Designing an Antibody Against Iron Donor Protein CyaY

How can an antibody grip a surface where nonpolar side chains lie among charged and polar ones? Covering the former releases water, but covering the latter costs energy unless they find new partners. This is the problem posed by a site of strands, loops and a little helix on iron donor protein CyaY from Myxococcia.

Target sequence: MEEKVYRQLVDQAFARIDAAFEDADPDLAESALSQGTLTVTFNNRLRLIISPQTPVRQIWVAFRDRAWHLDHQADTGSWVDDRGQGVELYRLVEQLAHEQAGLQIRV

Starting antibody Fv: VH: EVQLVESGGGLVQPGGSLRLSCATSGYTVSTYGSHWMRQAPGKGLEWVAGIHDDYQIISYADSVKGRFTISVDKSKNTLYLQMNSLRAEDTAVYYCARALSINGNPFGYGLDVWGQGTLVTVSS VL: DIQMTQSPSSLSASVGDRVTITCRASQDIKKFLNWYQQKPGKAPKLLIYYASTLQSGVPSRFSGSGSGTDYTLTISSLQPEDFATYYCQQNYGLRWTFGAGTKVEIK

Backbone model:
Amino acid sequence: MEEKVYRQLVDQAFARIDAAFEDADPDLAESALSQGTLTVTFNNRLRLIISPQTPVRQIWVAFRDRAWHLDHQADTGSWVDDRGQGVELYRLVEQLAHEQAGLQIRV
Amino acid sequence: EVQLVESGGGLVQPGGSLRLSCATSGYTVSTYGSHWMRQAPGKGLEWVAGIHDDYQIISYADSVKGRFTISVDKSKNTLYLQMNSLRAEDTAVYYCARALSINGNPFGYGLDVWGQGTLVTVSS
Amino acid sequence: DIQMTQSPSSLSASVGDRVTITCRASQDIKKFLNWYQQKPGKAPKLLIYYASTLQSGVPSRFSGSGSGTDYTLTISSLQPEDFATYYCQQNYGLRWTFGAGTKVEIK
Repeated sequence: MEEKVYRQLVDQAFARIDAAFEDADPDLAESALSQGTLTVTFNNRLRLIISPQTPVRQIWVAFRDRAWHLDHQADTGSWVDDRGQGVELYRLVEQLAHEQAGLQIRV
Repeated sequence: EVQLVESGGGLVQPGGSLRLSCATSGYTVSTYGSHWMRQAPGKGLEWVAGIHDDYQIISYADSVKGRFTISVDKSKNTLYLQMNSLRAEDTAVYYCARALSINGNPFGYGLDVWGQGTLVTVSS
Repeated sequence: DIQMTQSPSSLSASVGDRVTITCRASQDIKKFLNWYQQKPGKAPKLLIYYASTLQSGVPSRFSGSGSGTDYTLTISSLQPEDFATYYCQQNYGLRWTFGAGTKVEIK
């Protein structure tokens, strides 16, 4: 994958997640983009970290002591972990927002 | 000048506790990954724990999970390792180090700056 | 956890020799592999990160290569100051691991 295409796909994914939190109660969770990293801070002060990993053309996600390395799926437009566990970026964000802040969002 | 200085090592009995400090200067410790490694006498390097304080990413080796706690005091620019329930196999020189960050990557790369080490001896 | 198998455990070499040290990961680590040098009584020093990128200030006689599970550190012409122990280390996830080390000794 060309780097320019990768950057466009990452920008689209981050914009989609950021938009989902713009409509959400900011007292429960807020997203912020800084230096290419998207951070979602929940009201319990835990943070979901979403960052491009350009050398491998992935999105890397961390939450507490867990991490996921996500590959783009051109046929679905999804981002799925490279270990075959079926973890998908947008569903992971929805799940953690609900578990950590009781927030019901659609990404 | 980027610098890391460990302190707090010493002799402690099995089951005891000890807190290691890593005083950092020349950078903001909370914006980089910080890691503790150890090296038993005559043995190789072992990764112990890591933290990125701004992002609250924290991880531990299985051998220390539940007994050790890594933390950062942002106001003192200092990394800590609280070691509880110490065992003879925890005897080692403990090093702190900074993970290299390129373009603000929160996961880091190699460990580019190390402290000098502090010796922890767990002996009855 | 990802195991790192480093070989040989020790080697003897003369000044001017080409030295090769290998490291094998128990799974694909996507080039997230670093090399360190350690002299007796001193902290380790980073030589190479991301499999092949030379750290600033490290002599060009050091080089790294590899991908997937198999990685190599090469010293093209061994110098007196290169007699030390060398470690590989993976940082593909949040839980990092070192190889057991390779001691390079004077023949």

HC and LC mark the binder's heavy and light chains, and unmarked residues belong to the target. Numbering is sequential along each chain. All structures and binding effects here are computed, and none is measured. Each candidate is made from and compared with the incumbent, the best design so far.

Problem. LC Tyr92, in CDR-L3, lies against the target's Trp60 and His69 and hydrogen-bonds to His69 and Asp82. What does the swap Y92A do?

Solution. The predicted effect is strongly negative, and no reliable pose emerges. Alanine probably costs both the ring's packing and the hydroxyl's bonding.

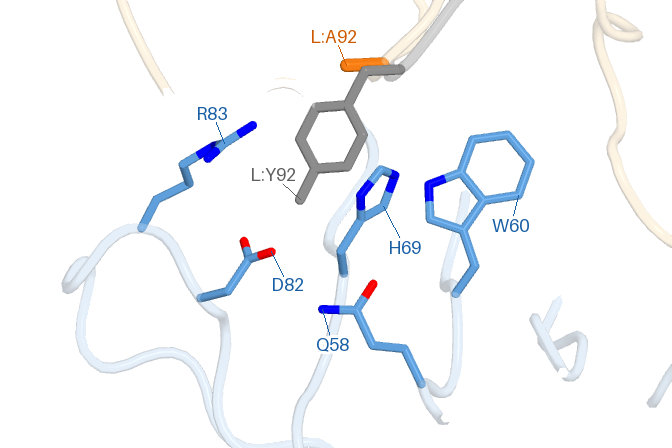
LC Y92A near Trp60, His69 and Asp82, with the old side chain gray, the new one orange and target residues blue. The close-ups each come from a single predicted structure, whose polar contacts are dashed; some don't hold up in repeat predictions, and the text doesn't count them.

Problem. HC Gly104, in CDR-H3, grazes Gln35 and Thr37, while LC Phe32, in CDR-L1, rests on Val56 and Trp60. How does HC G104P with LC F32V fare?

Solution. The pair is predicted to impair binding greatly, leaving the pose uncertain. Proline may distort the loop, or valine may cover too little surface.

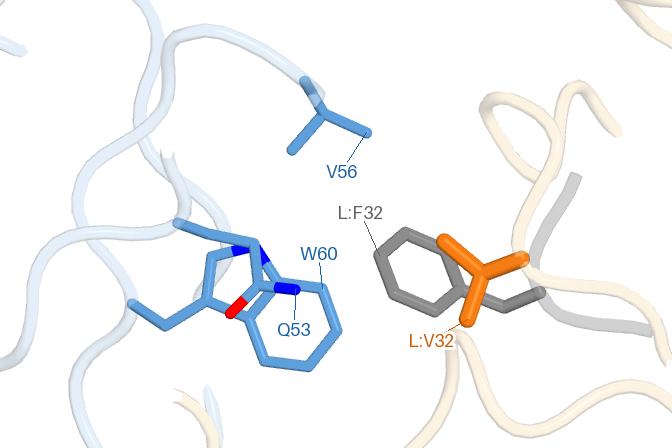
LC F32V beside the target's Val56 and Trp60.

Problem. LC Y92G removes the side chain that meets Trp60, His69 and Asp82. What follows?

Solution. This candidate is far inferior by the score and cannot be placed reliably. Glycine presumably leaves the same gap as alanine and may also loosen the loop.

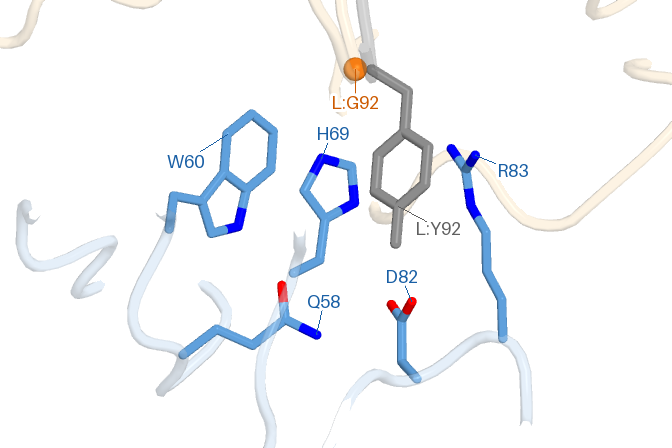
LC Y92G near the target's Trp60, His69 and Asp82.

Problem. LC Tyr50, in CDR-L2, covers Pro55, and LC Leu94, in CDR-L3, lies along Asp65, Arg66 and Ala67. What of Y50K together with L94P?

Solution. The combination is predicted to be harmful, and its contacts are unresolved. Aromatic rings stack well on proline, so LC Tyr50 may be missed, though a stiffened CDR-L3 could also be responsible.

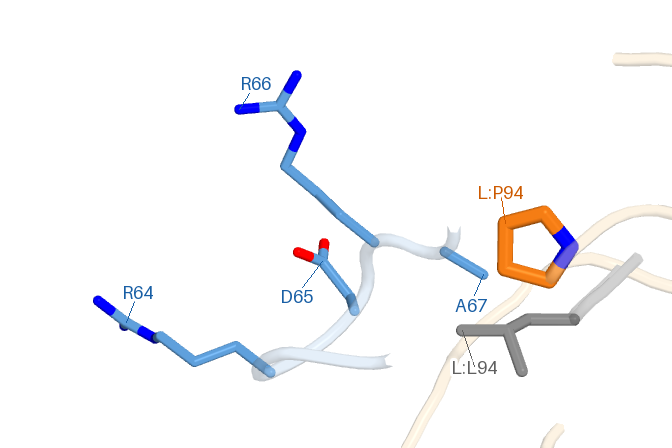
LC L94P beside the target's Asp65, Arg66 and Ala67.

Problem. HC Pro106, in CDR-H3, sits against Ile49 and Ser51. What happens with P106N?

Solution. The predicted effect is negative, with no dependable pose. Proline likely supplies a fixed bend and a compact nonpolar surface that asparagine lacks.

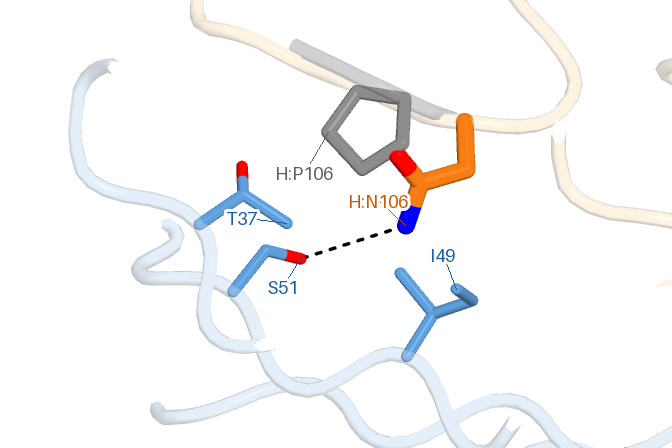
HC P106N near the target's Ile49 and Ser51.

Problem. HC F107Y adds a hydroxyl to the CDR-H3 ring touching Trp60 and Ala62. LC Y92F removes one from the residue meeting Trp60, His69 and Asp82. What is their joint effect?

Solution. The modelled interface deteriorates sharply, and placement becomes uncertain. Both rings survive, suggesting that the added hydroxyl fits poorly, the removed one matters, or both.

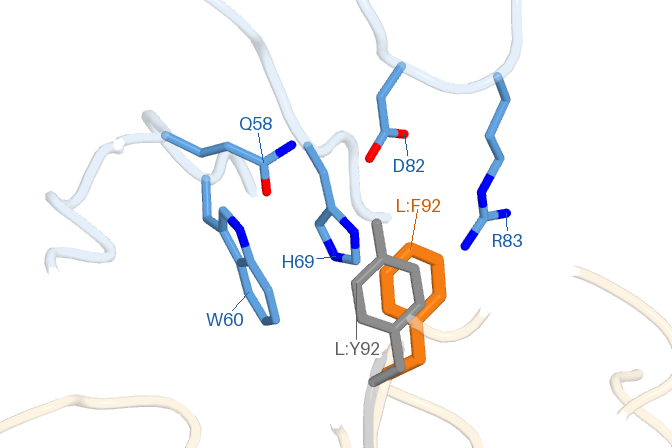
LC Y92F near the target's Trp60, His69 and Asp82.

Problem. What if HC Phe107, against Trp60 and Ala62, alone undergoes F107P?

Solution. This is predicted to be very harmful, and no clear pose results. Proline probably cannot cover Trp60 as a phenyl ring does, and it restricts the backbone.

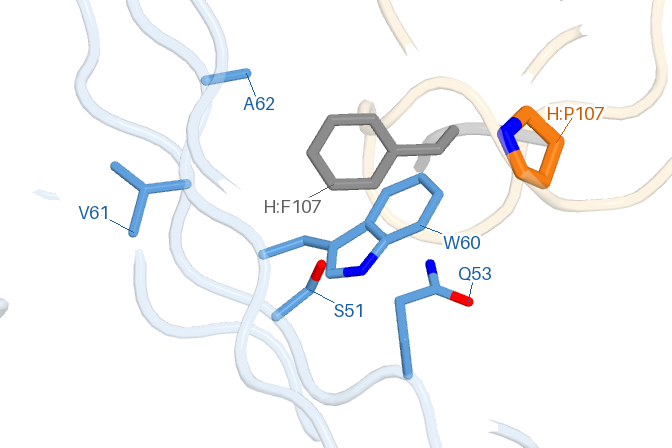
HC F107P beside the target's Trp60 and Ala62.

Problem. LC Y92L puts a branched hydrocarbon where tyrosine meets Trp60, His69 and Asp82. How does it compare?

Solution. It is far inferior by the score, with no trustworthy pose. Hydrophobic bulk seems insufficient where tyrosine offers both a flat ring and a polar tip.

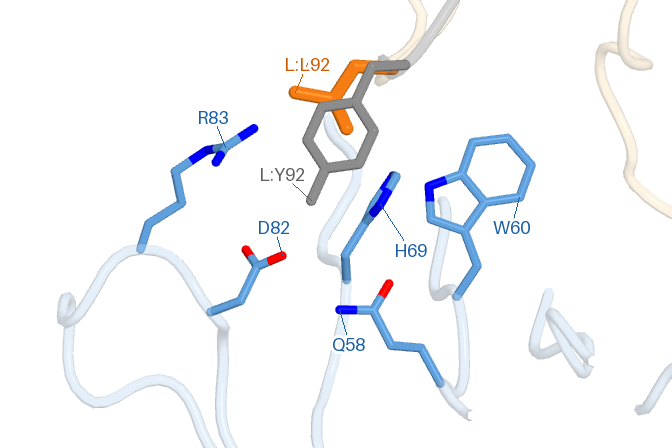
LC Y92L near the target's Trp60, His69 and Asp82.

Problem. HC Tyr55, in CDR-H2, leans on Thr37 and Ile49. What does Y55M bring?

Solution. The swap is predicted to impair binding severely, and its contacts cannot be assigned. A flexible chain may cover this strand surface less well than a rigid ring.

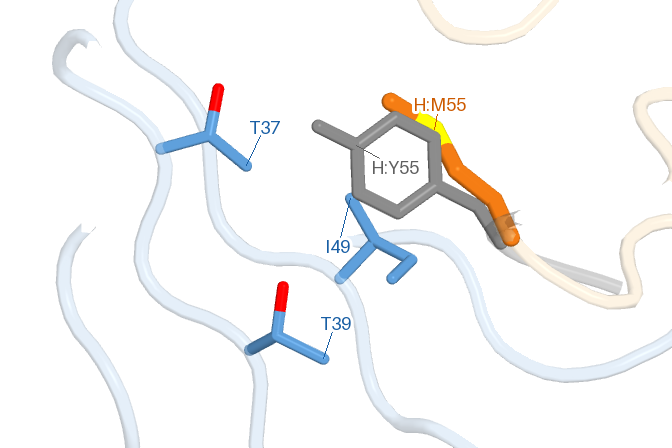
HC Y55M beside the target's Thr37 and Ile49.

Problem. HC Pro106 touches Ile49 and Ser51, and LC Phe32 touches Val56 and Trp60. What if both turn polar through HC P106S and LC F32N?

Solution. The predicted effect is strongly negative, so the starting design remains the incumbent. No pose is secure, but lost nonpolar packing at either position is a plausible cause.

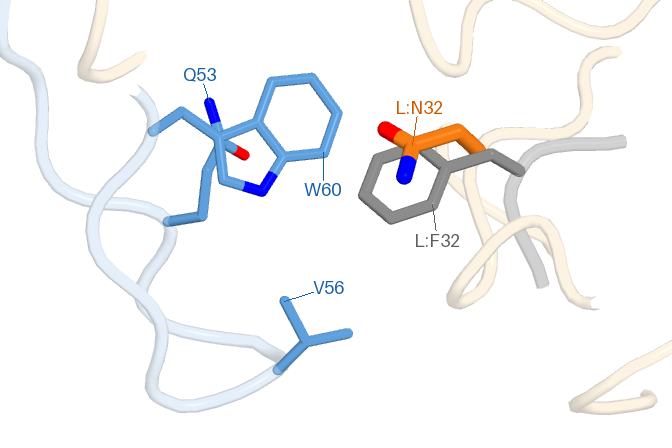
LC F32N beside the target's Val56 and Trp60.

Problem. LC Gly93, in CDR-L3, only brushes His69. What comes of G93D?

Solution. It is predicted to improve binding, and this candidate becomes the incumbent. LC Asp93 forms a salt bridge with Arg83. The gain likely comes from pairing with a charge that glycine leaves unused.

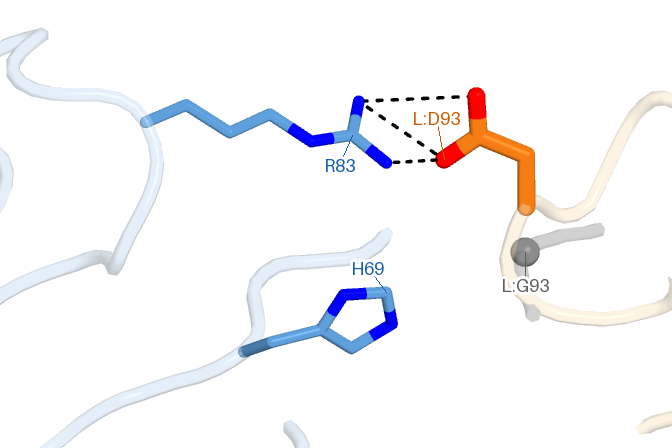
LC G93D near the target's His69 and Arg83.

Problem. In this incumbent, HC Tyr55 rests on Ile49. How does Y55K fare?

Solution. The candidate is inferior by the score and is dropped. Lysine still reaches Ile49, and HC Pro106 gains contact with Trp60. As with methionine, a flexible chain seems a poor substitute for the ring.

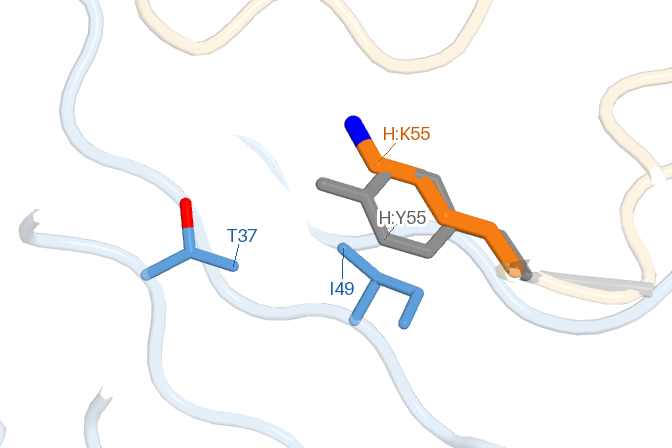
HC Y55K beside the target's Thr37 and Ile49.

Problem. HC Asn105, in CDR-H3, now lightly touches Gln53 and Trp60, while LC Phe32 covers Val56 and Trp60. What do HC N105D and LC F32L do together?

Solution. They are predicted to be very harmful, and the pose is unresolved. An unpartnered negative charge or the missing aromatic face could explain it.

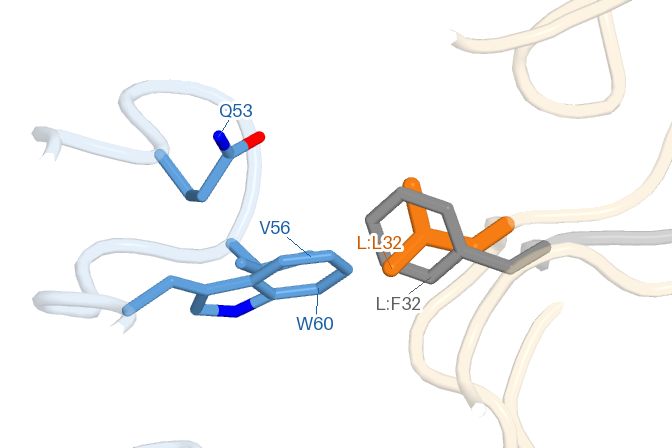
LC F32L near the target's Gln53, Val56 and Trp60.

Problem. HC Tyr109, in CDR-H3, skims Gln53, and LC Phe32 lies on Val56 and Trp60. What about HC Y109R with LC F32Y?

Solution. The modelled interface deteriorates greatly. LC Tyr32 keeps both contacts, while HC Arg109 finds no lasting target partner. These contacts do not explain so large a loss, and neither swap can be singled out.

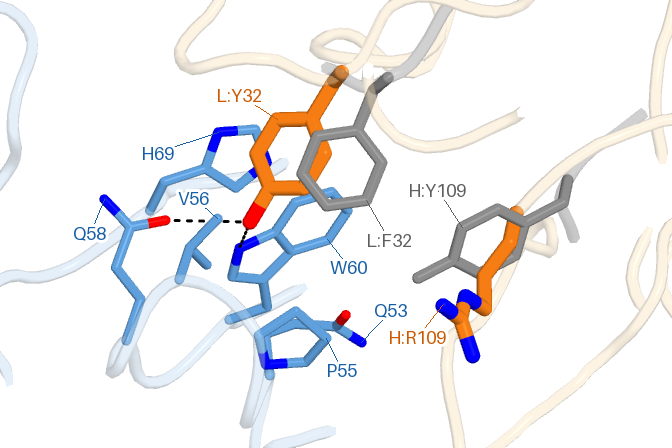
LC F32Y and HC Y109R near the target's Gln53, Val56 and Trp60.

Problem. HC Gly104 now makes glancing contact with Thr37, Ser51 and Gln53. What does G104N change?

Solution. The predicted effect is strongly positive, and the swap joins LC G93D in the incumbent. HC Asn104 lies against Gln35 and hydrogen-bonds to it, while HC Gln56, in CDR-H2, gains packing against Arg47. Amides both donate and accept hydrogen bonds, which probably suits asparagine to this glutamine.

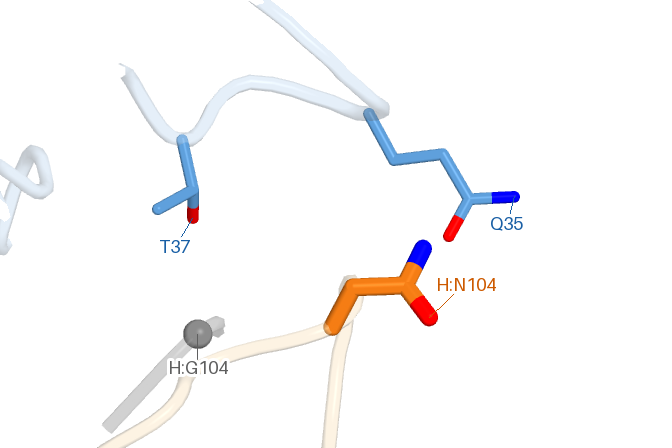
HC G104N beside the target's Gln35 and Thr37.

Problem. Neither HC Ile102, in CDR-H3, nor LC Arg95, in CDR-L3, touches the target consistently. What follows from HC I102P with LC R95T?

Solution. The candidate is superior by the score, and both swaps are kept. Neither new residue makes lasting target contact, so the cause is unclear. Either might help set a loop's shape.

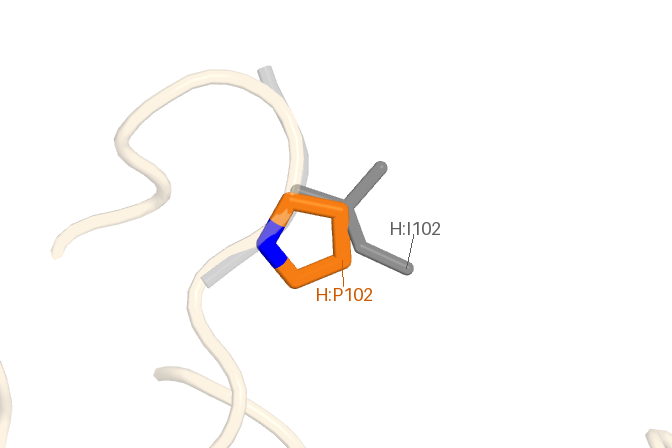
HC I102P, with no target residue close enough to be drawn.

The best design carries HC I102P, HC G104N, LC G93D and LC R95T. It is predicted to bind far better than the start, and its interface is modelled with confidence.

Final sequence: VH: EVQLVESGGGLVQPGGSLRLSCATSGYTVSTYGSHWMRQAPGKGLEWVAGIHDDYQIISYADSVKGRFTISVDKSKNTLYLQMNSLRAEDTAVYYCARALSPNNNPFGYGLDVWGQGTLVTVSS VL: DIQMTQSPSSLSASVGDRVTITCRASQDIKKFLNWYQQKPGKAPKLLIYYASTLQSGVPSRFSGSGSGTDYTLTISSLQPEDFATYYCQQNYDLTWTFGAGTKVEIK

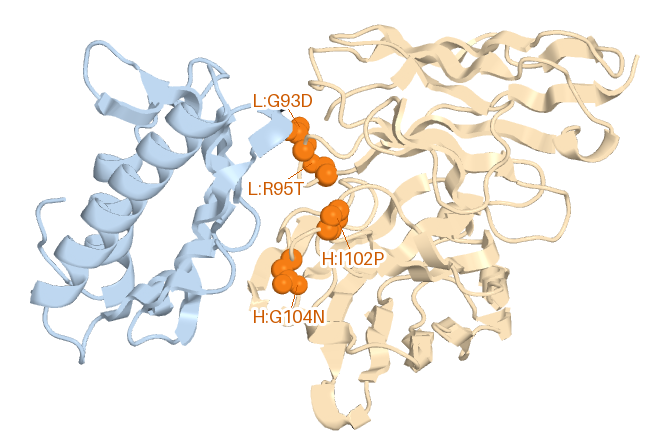
The final complex, with the target pale blue, the binder pale orange and side chains that differ from the start as orange spheres.

What does this target want? The predictions favor aromatic rings around Trp60: tyrosine at LC 92, which also bonds to His69 and Asp82, and phenylalanine at HC 107 and LC 32, though the evidence for LC 32 comes only from paired swaps. Over Ile49 they favor the rigid rings of HC Tyr55 and HC Pro106. LC Tyr50 and LC Leu94 add packing, and CDR-H2 adds hydrogen bonds to Arg47 and the backbone of Arg64.

Around this core, the predictions favor short polar side chains with a specific partner: aspartate at LC 93 for Arg83, and asparagine at HC 104 for Gln35. They argue against trading the core rings for small or flexible side chains, even hydrophobic ones, and against assuming that swaps between phenylalanine and tyrosine are harmless.